# Reshaping a nanobody against an excisionase-family DNA-binding domain

The surface we are covering is largely hydrophobic: a patch of leucine, methionine and alanine side chains, bordered by arginines and exposed loop backbone. It belongs to an excisionase-family DNA-binding protein from Clostridia, and our binder is a nanobody.

Target sequence: MRLGDLRDLPPFLTVEEAAELLRLKKRTAYDLVARGEIPSVRLGRFIRIPAASVIRMARLGELEEGGAGPEKHNS

Starting nanobody: QVQLVESGGRLVQTGGSLRLSCAASGDTDSIVTMGWFRQAPGKEREFVAAIIMIGGFTYYADSVAGRFTISRDNAKNTVALQMNSLKPEDTAIYYCAAKSVSGGGVFRVYWGQGTQVTVSS

Backbone model:
Amino acid sequence: MRLGDLRDLPPFLTVEEAAELLRLKKRTAYDLVARGEIPSVRLGRFIRIPAASVIRMARLGELEEGGAGPEKHNS
Amino acid sequence: QVQLVESGGRLVQTGGSLRLSCAASGDTDSIVTMGWFRQAPGKEREFVAAIIMIGGFTYYADSVAGRFTISRDNAKNTVALQMNSLKPEDTAIYYCAAKSVSGGGVFRVYWGQGTQVTVSS
């Protein structure tokens, strides 16, 4: 899968595709989905990730996403 | 841990061009997105441009769109900001930023020290 042109990105991604874009290990991505930190929709046993949500998580300085400011480490 | 070093800031004339560079070191495989912010005296820091490292997607603040171009250099964790048609209102300290992810899925933003760009009338 190539994610080089976001206008060509499908509107929904698999968890693995989302993980690739966010540079997450697959297991970590599933954990974040389970915790609700990566937004998802369920279709029976399938999990799909809105592409817009993944882009929003990856961006710096997003204008419309729910973040309030620069992200900080959480230790 | 990510360290960012900016370079290239200097005095230029209105209408001129300038290229800034930001080199990332440390845990660079964790970097998801790199970009630039700027802060003029007495103003809040504002977003300028960013590039998402996977896929190379770029986006810009409205105030610089069409004049500035962010690019990634030779698959290194170095990004450049080409600034054309510079205006006095572009005068600011320009900060490189990198959004990274830890092994636990925690996102963190790292900042450089800044480089001064001054655009004279």

Numbering runs sequentially along each chain, without an antibody scheme. Every structure here is computed, and every statement about binding is inferred from those structures, with nothing measured. We compare each design with the template, meaning the best design so far.

## S30R and V109F

Binder S30, in CDR1, has no lasting contact, while V109, in CDR3, rests on target L60. With both replacements, predicted affinity is essentially unchanged.

R30 only grazes target R23. F109 keeps target L60, reaches L63 and makes a backbone hydrogen bond to N74. But binder A97 loses target L60 and binder F107 loses target L22, so gains and losses may cancel. We keep the starting template.

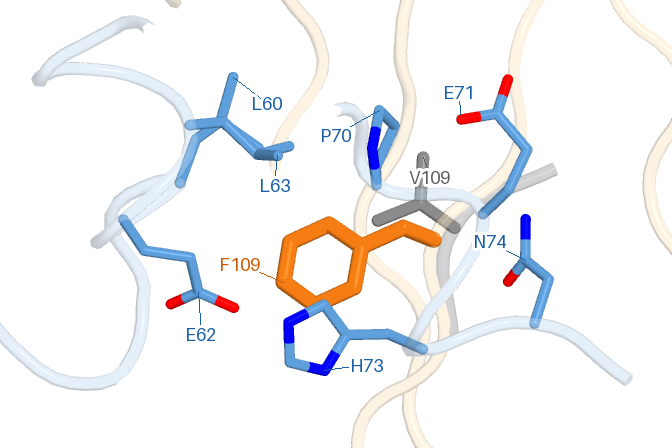
V109F beside target L60, L63 and N74, with the old side chain gray, the new one orange and target residues blue. Here and below, any dashes link polar atoms that lie close in one sampled model; some don't hold up in repeat predictions, and the text doesn't count them.

## Y59S and K99D

Binder Y59, in CDR2, lies against target R59 and hydrogen-bonds to the backbone of L60. Binder K99, in CDR3, bonds to the backbone of target M57 and R59 and touches L60. Replacing both is expected to reduce affinity sharply.

No reliable pose emerges. Lysine's amine suits backbone carbonyls, which aspartate would repel, and serine lacks tyrosine's reach. Either could matter, and neither is kept.

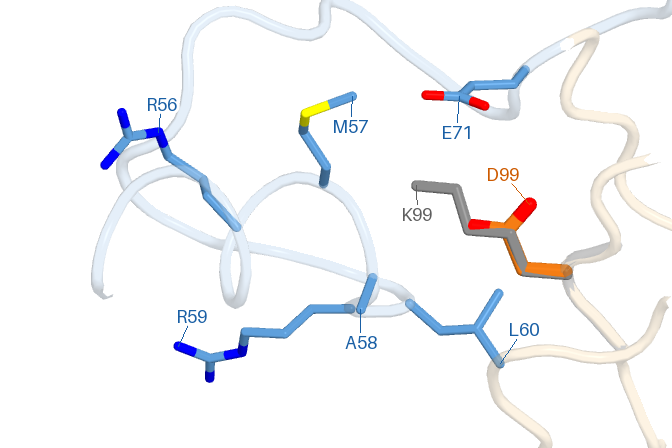
K99D, laid onto the template's pose, near target M57, R59 and L60.

## G35L and F57L

Binder G35, in CDR1, just brushes target L60, and F57, in CDR2, sits on target L6. This pair is predicted to be very harmful.

The model cannot place the nanobody with confidence. A leucine at 35 might crowd the space around target L60, though we cannot separate the two replacements. The template stands.

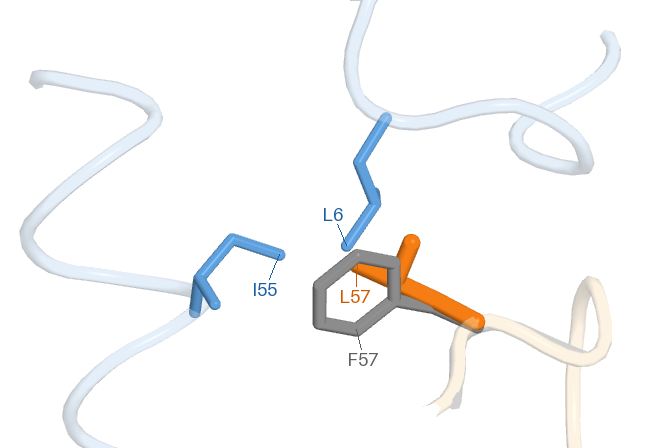
F57L, laid onto the template's pose, near target L6 and I55.

## T33L and G35D

In CDR1, binder T33 hydrogen-bonds to the backbone of target A58 and touches L60, with G35 lying close by. Predicted affinity is far lower, and we discard the pair.

Again there is no dependable pose. Leucine lacks threonine's hydroxyl, and aspartate would put charge beside a hydrophobic residue. Both designs that enlarge G35 fare badly, suggesting little room there, although each carries another replacement.

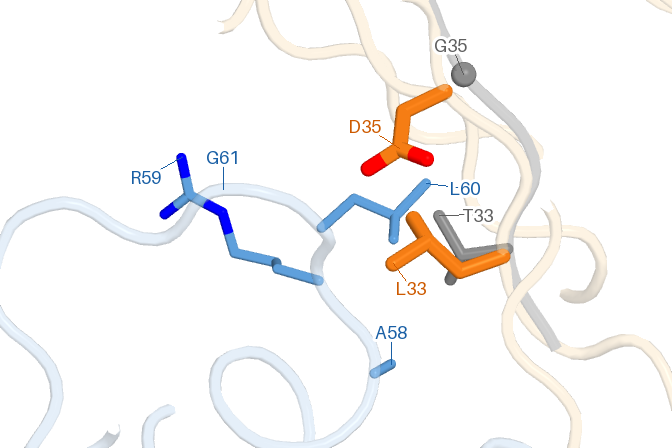
T33L and G35D, laid onto the template's pose, near target A58 and L60.

## V32P, I54V, Y59N and F107T

These binder positions span all three CDRs. V32 contacts target L22, R23 and A58; I54 contacts L21 and R23; Y59 holds R59 and L60; and F107 covers L22 and M57. Together the replacements are expected to hurt greatly.

The pose becomes uncertain. Plausibly too much hydrophobic surface disappears at once, while proline may distort CDR1. None carries forward.

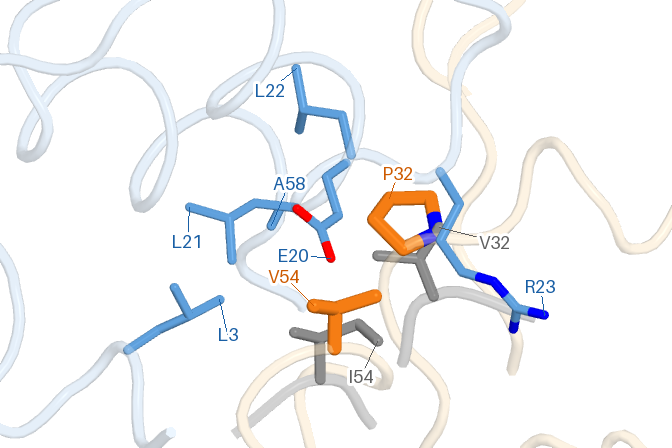
V32P and I54V near target L21, L22, R23 and A58.

## M53R, F57Y, S102D and V106I

In the binder's CDR2, M53 skims target R23 and F57 meets target L6. S102 and V106, in CDR3, have no regular partners. Predicted affinity is lower, so the template stays.

Y57 touches target D5 and L6, D102 grazes L24, and I106 finds nothing. R53 now sits near target R23, positive against positive. The nanobody shifts, and its I31 loses a backbone hydrogen bond to that arginine. Repulsion is a reasonable suspect, though an unproven one.

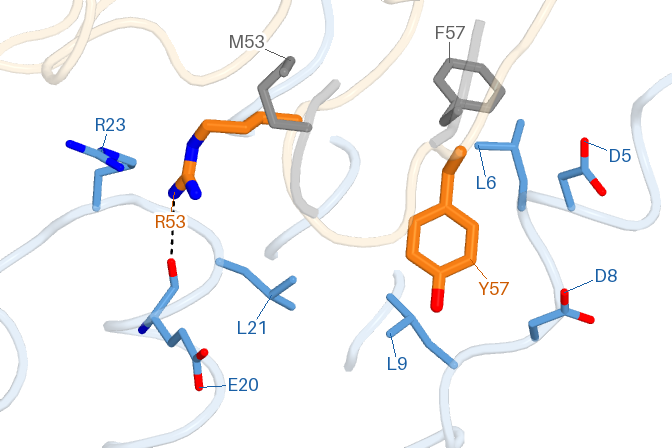
F57Y and M53R near target D5, L6 and R23.

## G55R and F57P

Both positions are in CDR2, where binder G55 lightly touches target L3 and F57 rests on target L6. The pair is predicted to be harmless, with no clear benefit.

The pose moves, leaving R55 without a stable partner and P57 against target D5. The contacts do not explain why giving up target L6 costs so little. We retain the template.

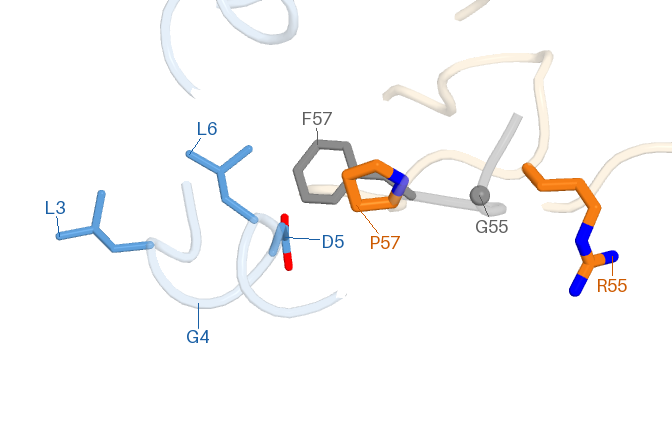
F57P and G55R near target L3, D5 and L6.

## G55R and G105L

Binder G55 again starts at the edge of target L3, while G105, in CDR3, only brushes target L24, T28 and L32. This combination is expected to enhance affinity, and it becomes the template.

In a shifted pose, R55 forms salt bridges with target E17 and E20 and lies along L21. L105 settles against target L32, E37 and M57. Leucine probably fills hydrophobic space that glycine left empty, while arginine complements an acidic helix face. The same arginine found no partner alongside P57, so its value seems to depend on context.

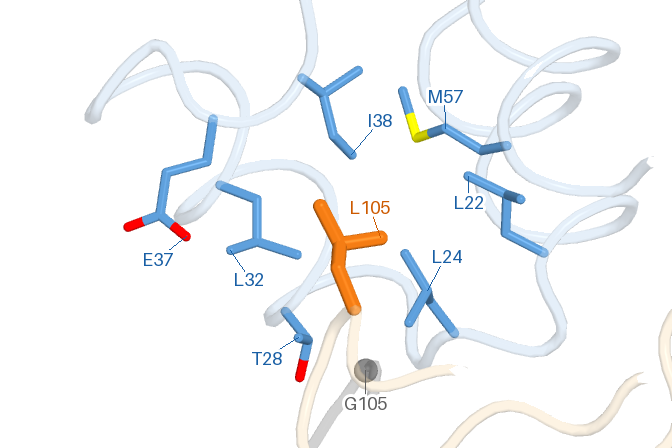
G105L among target L32, E37 and M57.

## T28E and Y59L

Binder T28, in CDR1, is at the fringe of target R23, and binder Y59 leans on target R59. These replacements are expected to hurt, and we keep neither.

E28 makes no salt bridge with target R23. L59 touches target L6 and R59, but binder F107, V109 and W111 lose their contacts with target L22, L60 and H73, respectively. Tyrosine may help seat the wider interface.

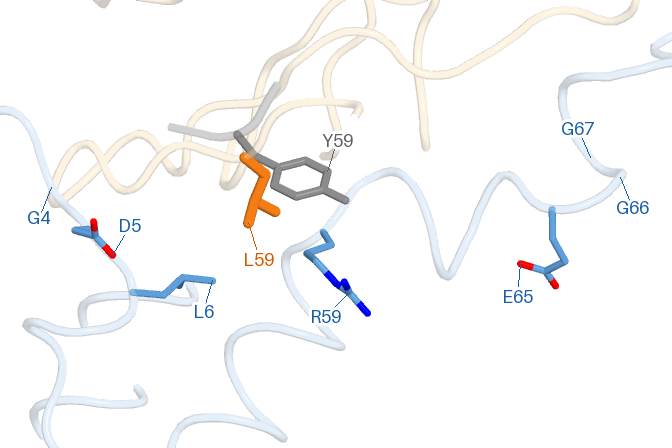
Y59L near target L6 and R59.

## V32I and F57L

Binder V32 nestles among target L22, R23 and A58, and binder F57 now covers target L6 and L9. Predicted affinity is higher, giving us a new template.

Both new residues keep those partners. Binder F37 gains target G61 and binder Y59 gains target L6, while a few other contacts fade. A subtly better hydrophobic fit is the likely reason. Notice that F57L is tolerated here, which points toward G35L as the earlier problem.

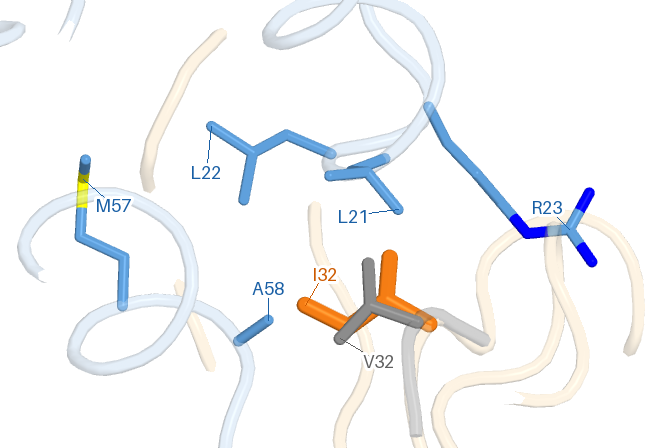
V32I beside target L22, R23 and A58.

## M34H and Y59R

Binder M34, in CDR1, has only marginal contact with target L60. Binder Y59 touches target L6, R59 and L63 and bonds to the backbone of L60. The pair is expected to reduce affinity severely and is dropped.

H34 remains marginal. The new arginine reaches target E64 for a salt bridge, but it approaches the target's own R59 and gives up tyrosine's packing and hydrogen bond. That looks like a poor trade, though histidine could also disturb the nanobody's core.

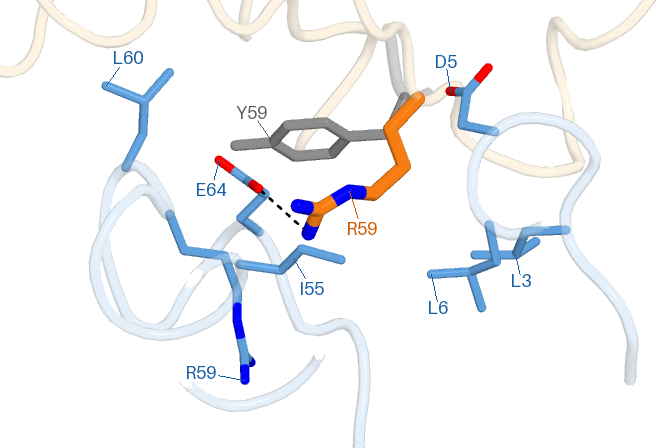
Y59R near target R59, L60 and E64.

## R55L and F107L

Binder R55 pairs with target E20 and lies on L21, while binder F107 contacts target M57. Two leucines here are predicted to be harmful, so the template holds.

L107 keeps target M57, and L55 touches target L9 and L21, but the salt bridge is gone. As the pose shifts, binder L57 loses target L9 and binder Y59 loses target L6. Hydrophobic contact may be a poor substitute for charge pairing here.

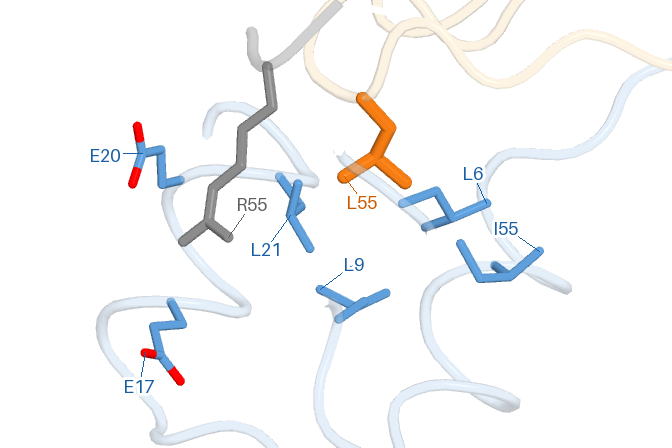
R55L near target L9, E20 and L21.

## I32T and F107P

Binder I32 sits against target L22, R23 and A58, and binder F107 against target M57. With these replacements, predicted affinity is much lower.

No trustworthy pose results. Threonine brings a hydroxyl into a largely hydrophobic site, and proline removes an aromatic ring while constraining CDR3. Either might be responsible, and both are set aside.

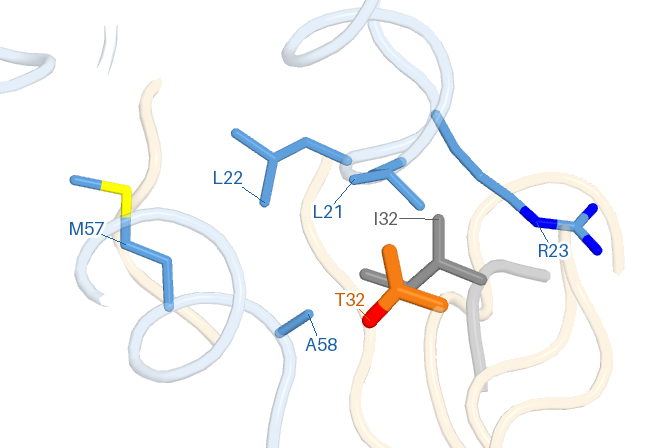
I32T near target L22, R23 and A58.

## S30A, I54P, V101G and G103D

Binder S30 grazes target R23, and I54 contacts target E20 and R23. In CDR3, V101 skims target L22 and R23, while G103 has no settled partner. The set is expected to help, and it becomes the template.

A30 stays peripheral and G101 has no lasting contact. P54 fits against target E20, L21 and R23. D103 meets target K25 and T28, hydrogen-bonding to the lysine's backbone and to the threonine. Those bonds may anchor CDR3, and proline may steady CDR2, but the credit belongs to the group.

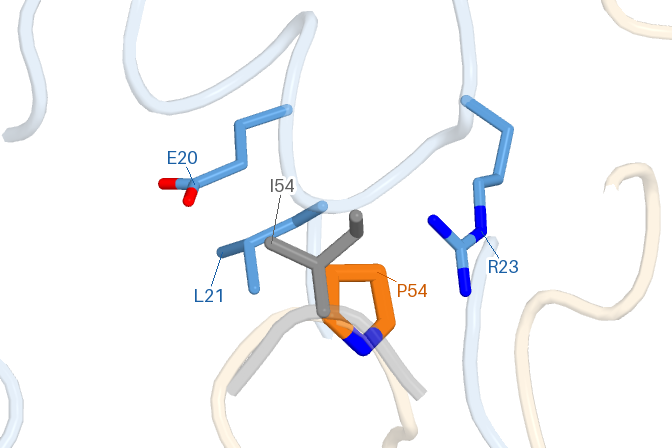
I54P against target E20, L21 and R23.

## I32V, P54T, L57F and D103G

Binder I32 contacts target L22, R23 and A58; P54 contacts E20, L21 and R23; L57 covers L6 and L9; and D103 bonds to K25 and T28. Changing all four is expected to reduce affinity, and the template remains.

V32 keeps its partners, F57 adds target D5 and L21, and T54 bonds to the backbone of target E20 but leaves L21. G103 loses the aspartate's hydrogen bonds, which may outweigh the additions.

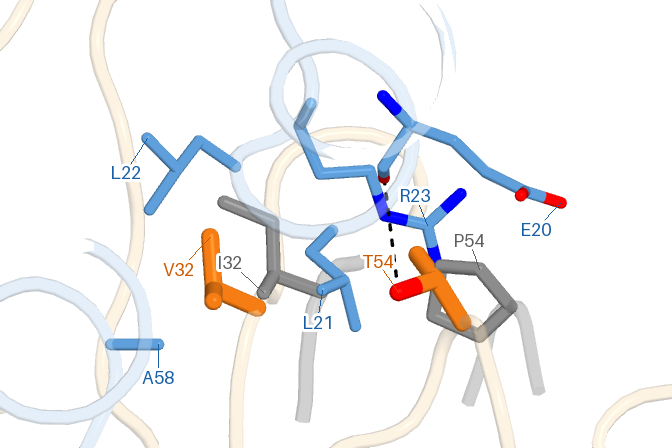
I32V and P54T near target E20, L21, L22, R23 and A58.

## D29N, P54L, L57G and T58S

Binder D29, in CDR1, brushes target R23. In CDR2, P54 touches target E20, L21 and R23, L57 covers L6 and L9, and T58 hydrogen-bonds to D5. Predicted affinity is lower, and none of these is kept.

N29 gains a backbone hydrogen bond to target R23, L54 keeps proline's partners, and S58 bonds backbone to backbone with target G4 and D5. Yet G57 hardly reaches target L6, and binder Y59 and F107 lose target L6 and M57. The new bonds apparently cannot repay the lost packing.

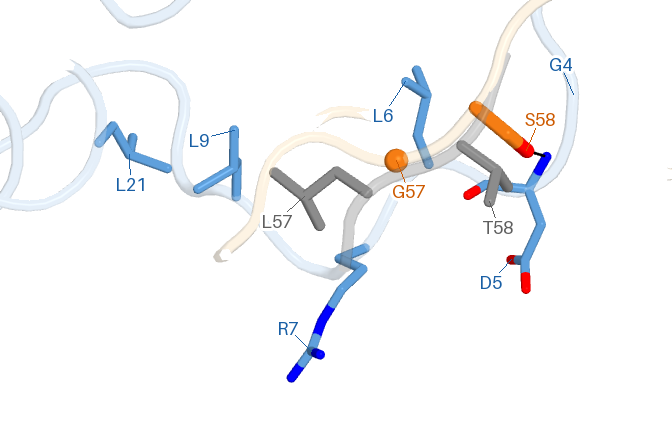
T58S and L57G near target G4, D5, L6 and L9.

## What this target wants from a binder

The best design carries S30A, V32I, I54P, G55R, F57L, V101G, G103D and G105L. Its modelled interface is confident, and its predicted affinity is far higher than the starting nanobody's.

Final nanobody: QVQLVESGGRLVQTGGSLRLSCAASGDTDAIITMGWFRQAPGKEREFVAAIIMPRGLTYYADSVAGRFTISRDNAKNTVALQMNSLKPEDTAIYYCAAKSGSDGLVFRVYWGQGTQVTVSS

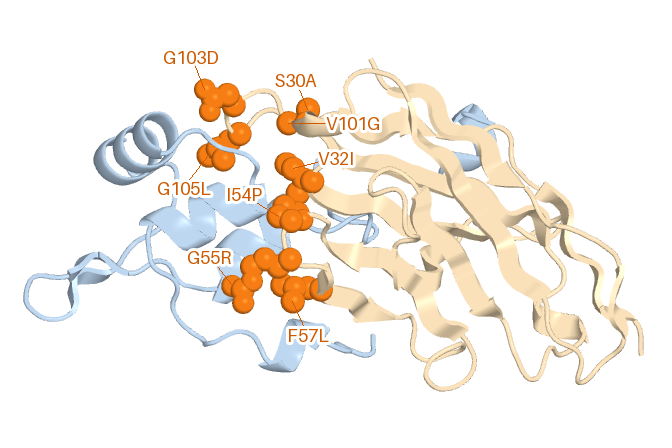
The whole final complex, with the target pale blue, the binder pale orange and side chains that differ from the start as orange spheres.

The predictions favor a binder that surrounds target L60, using T33, F37, A97, K99 and V109. T33, Y59 and K99 also supply hydrogen bonds to the backbone of target residues 57 to 60, so their polar groups look worth preserving.

Around that center, they favor hydrophobic side chains: binder I32 on target L22 and A58, P54 on L21, L57 on L6 and L9, L105 on L32 and I38, and F107 on M57. At the edges, they favor binder R55 beside acidic target E20, and binder D103 bonding to target K25 and T28.

They argue against enlarging binder G35, replacing Y59, reversing K99's charge, stripping hydrophobic surface from binder positions 32 and 107, or placing arginine against target R23 or R59. Because these replacements all come in groups, each preference remains an inference.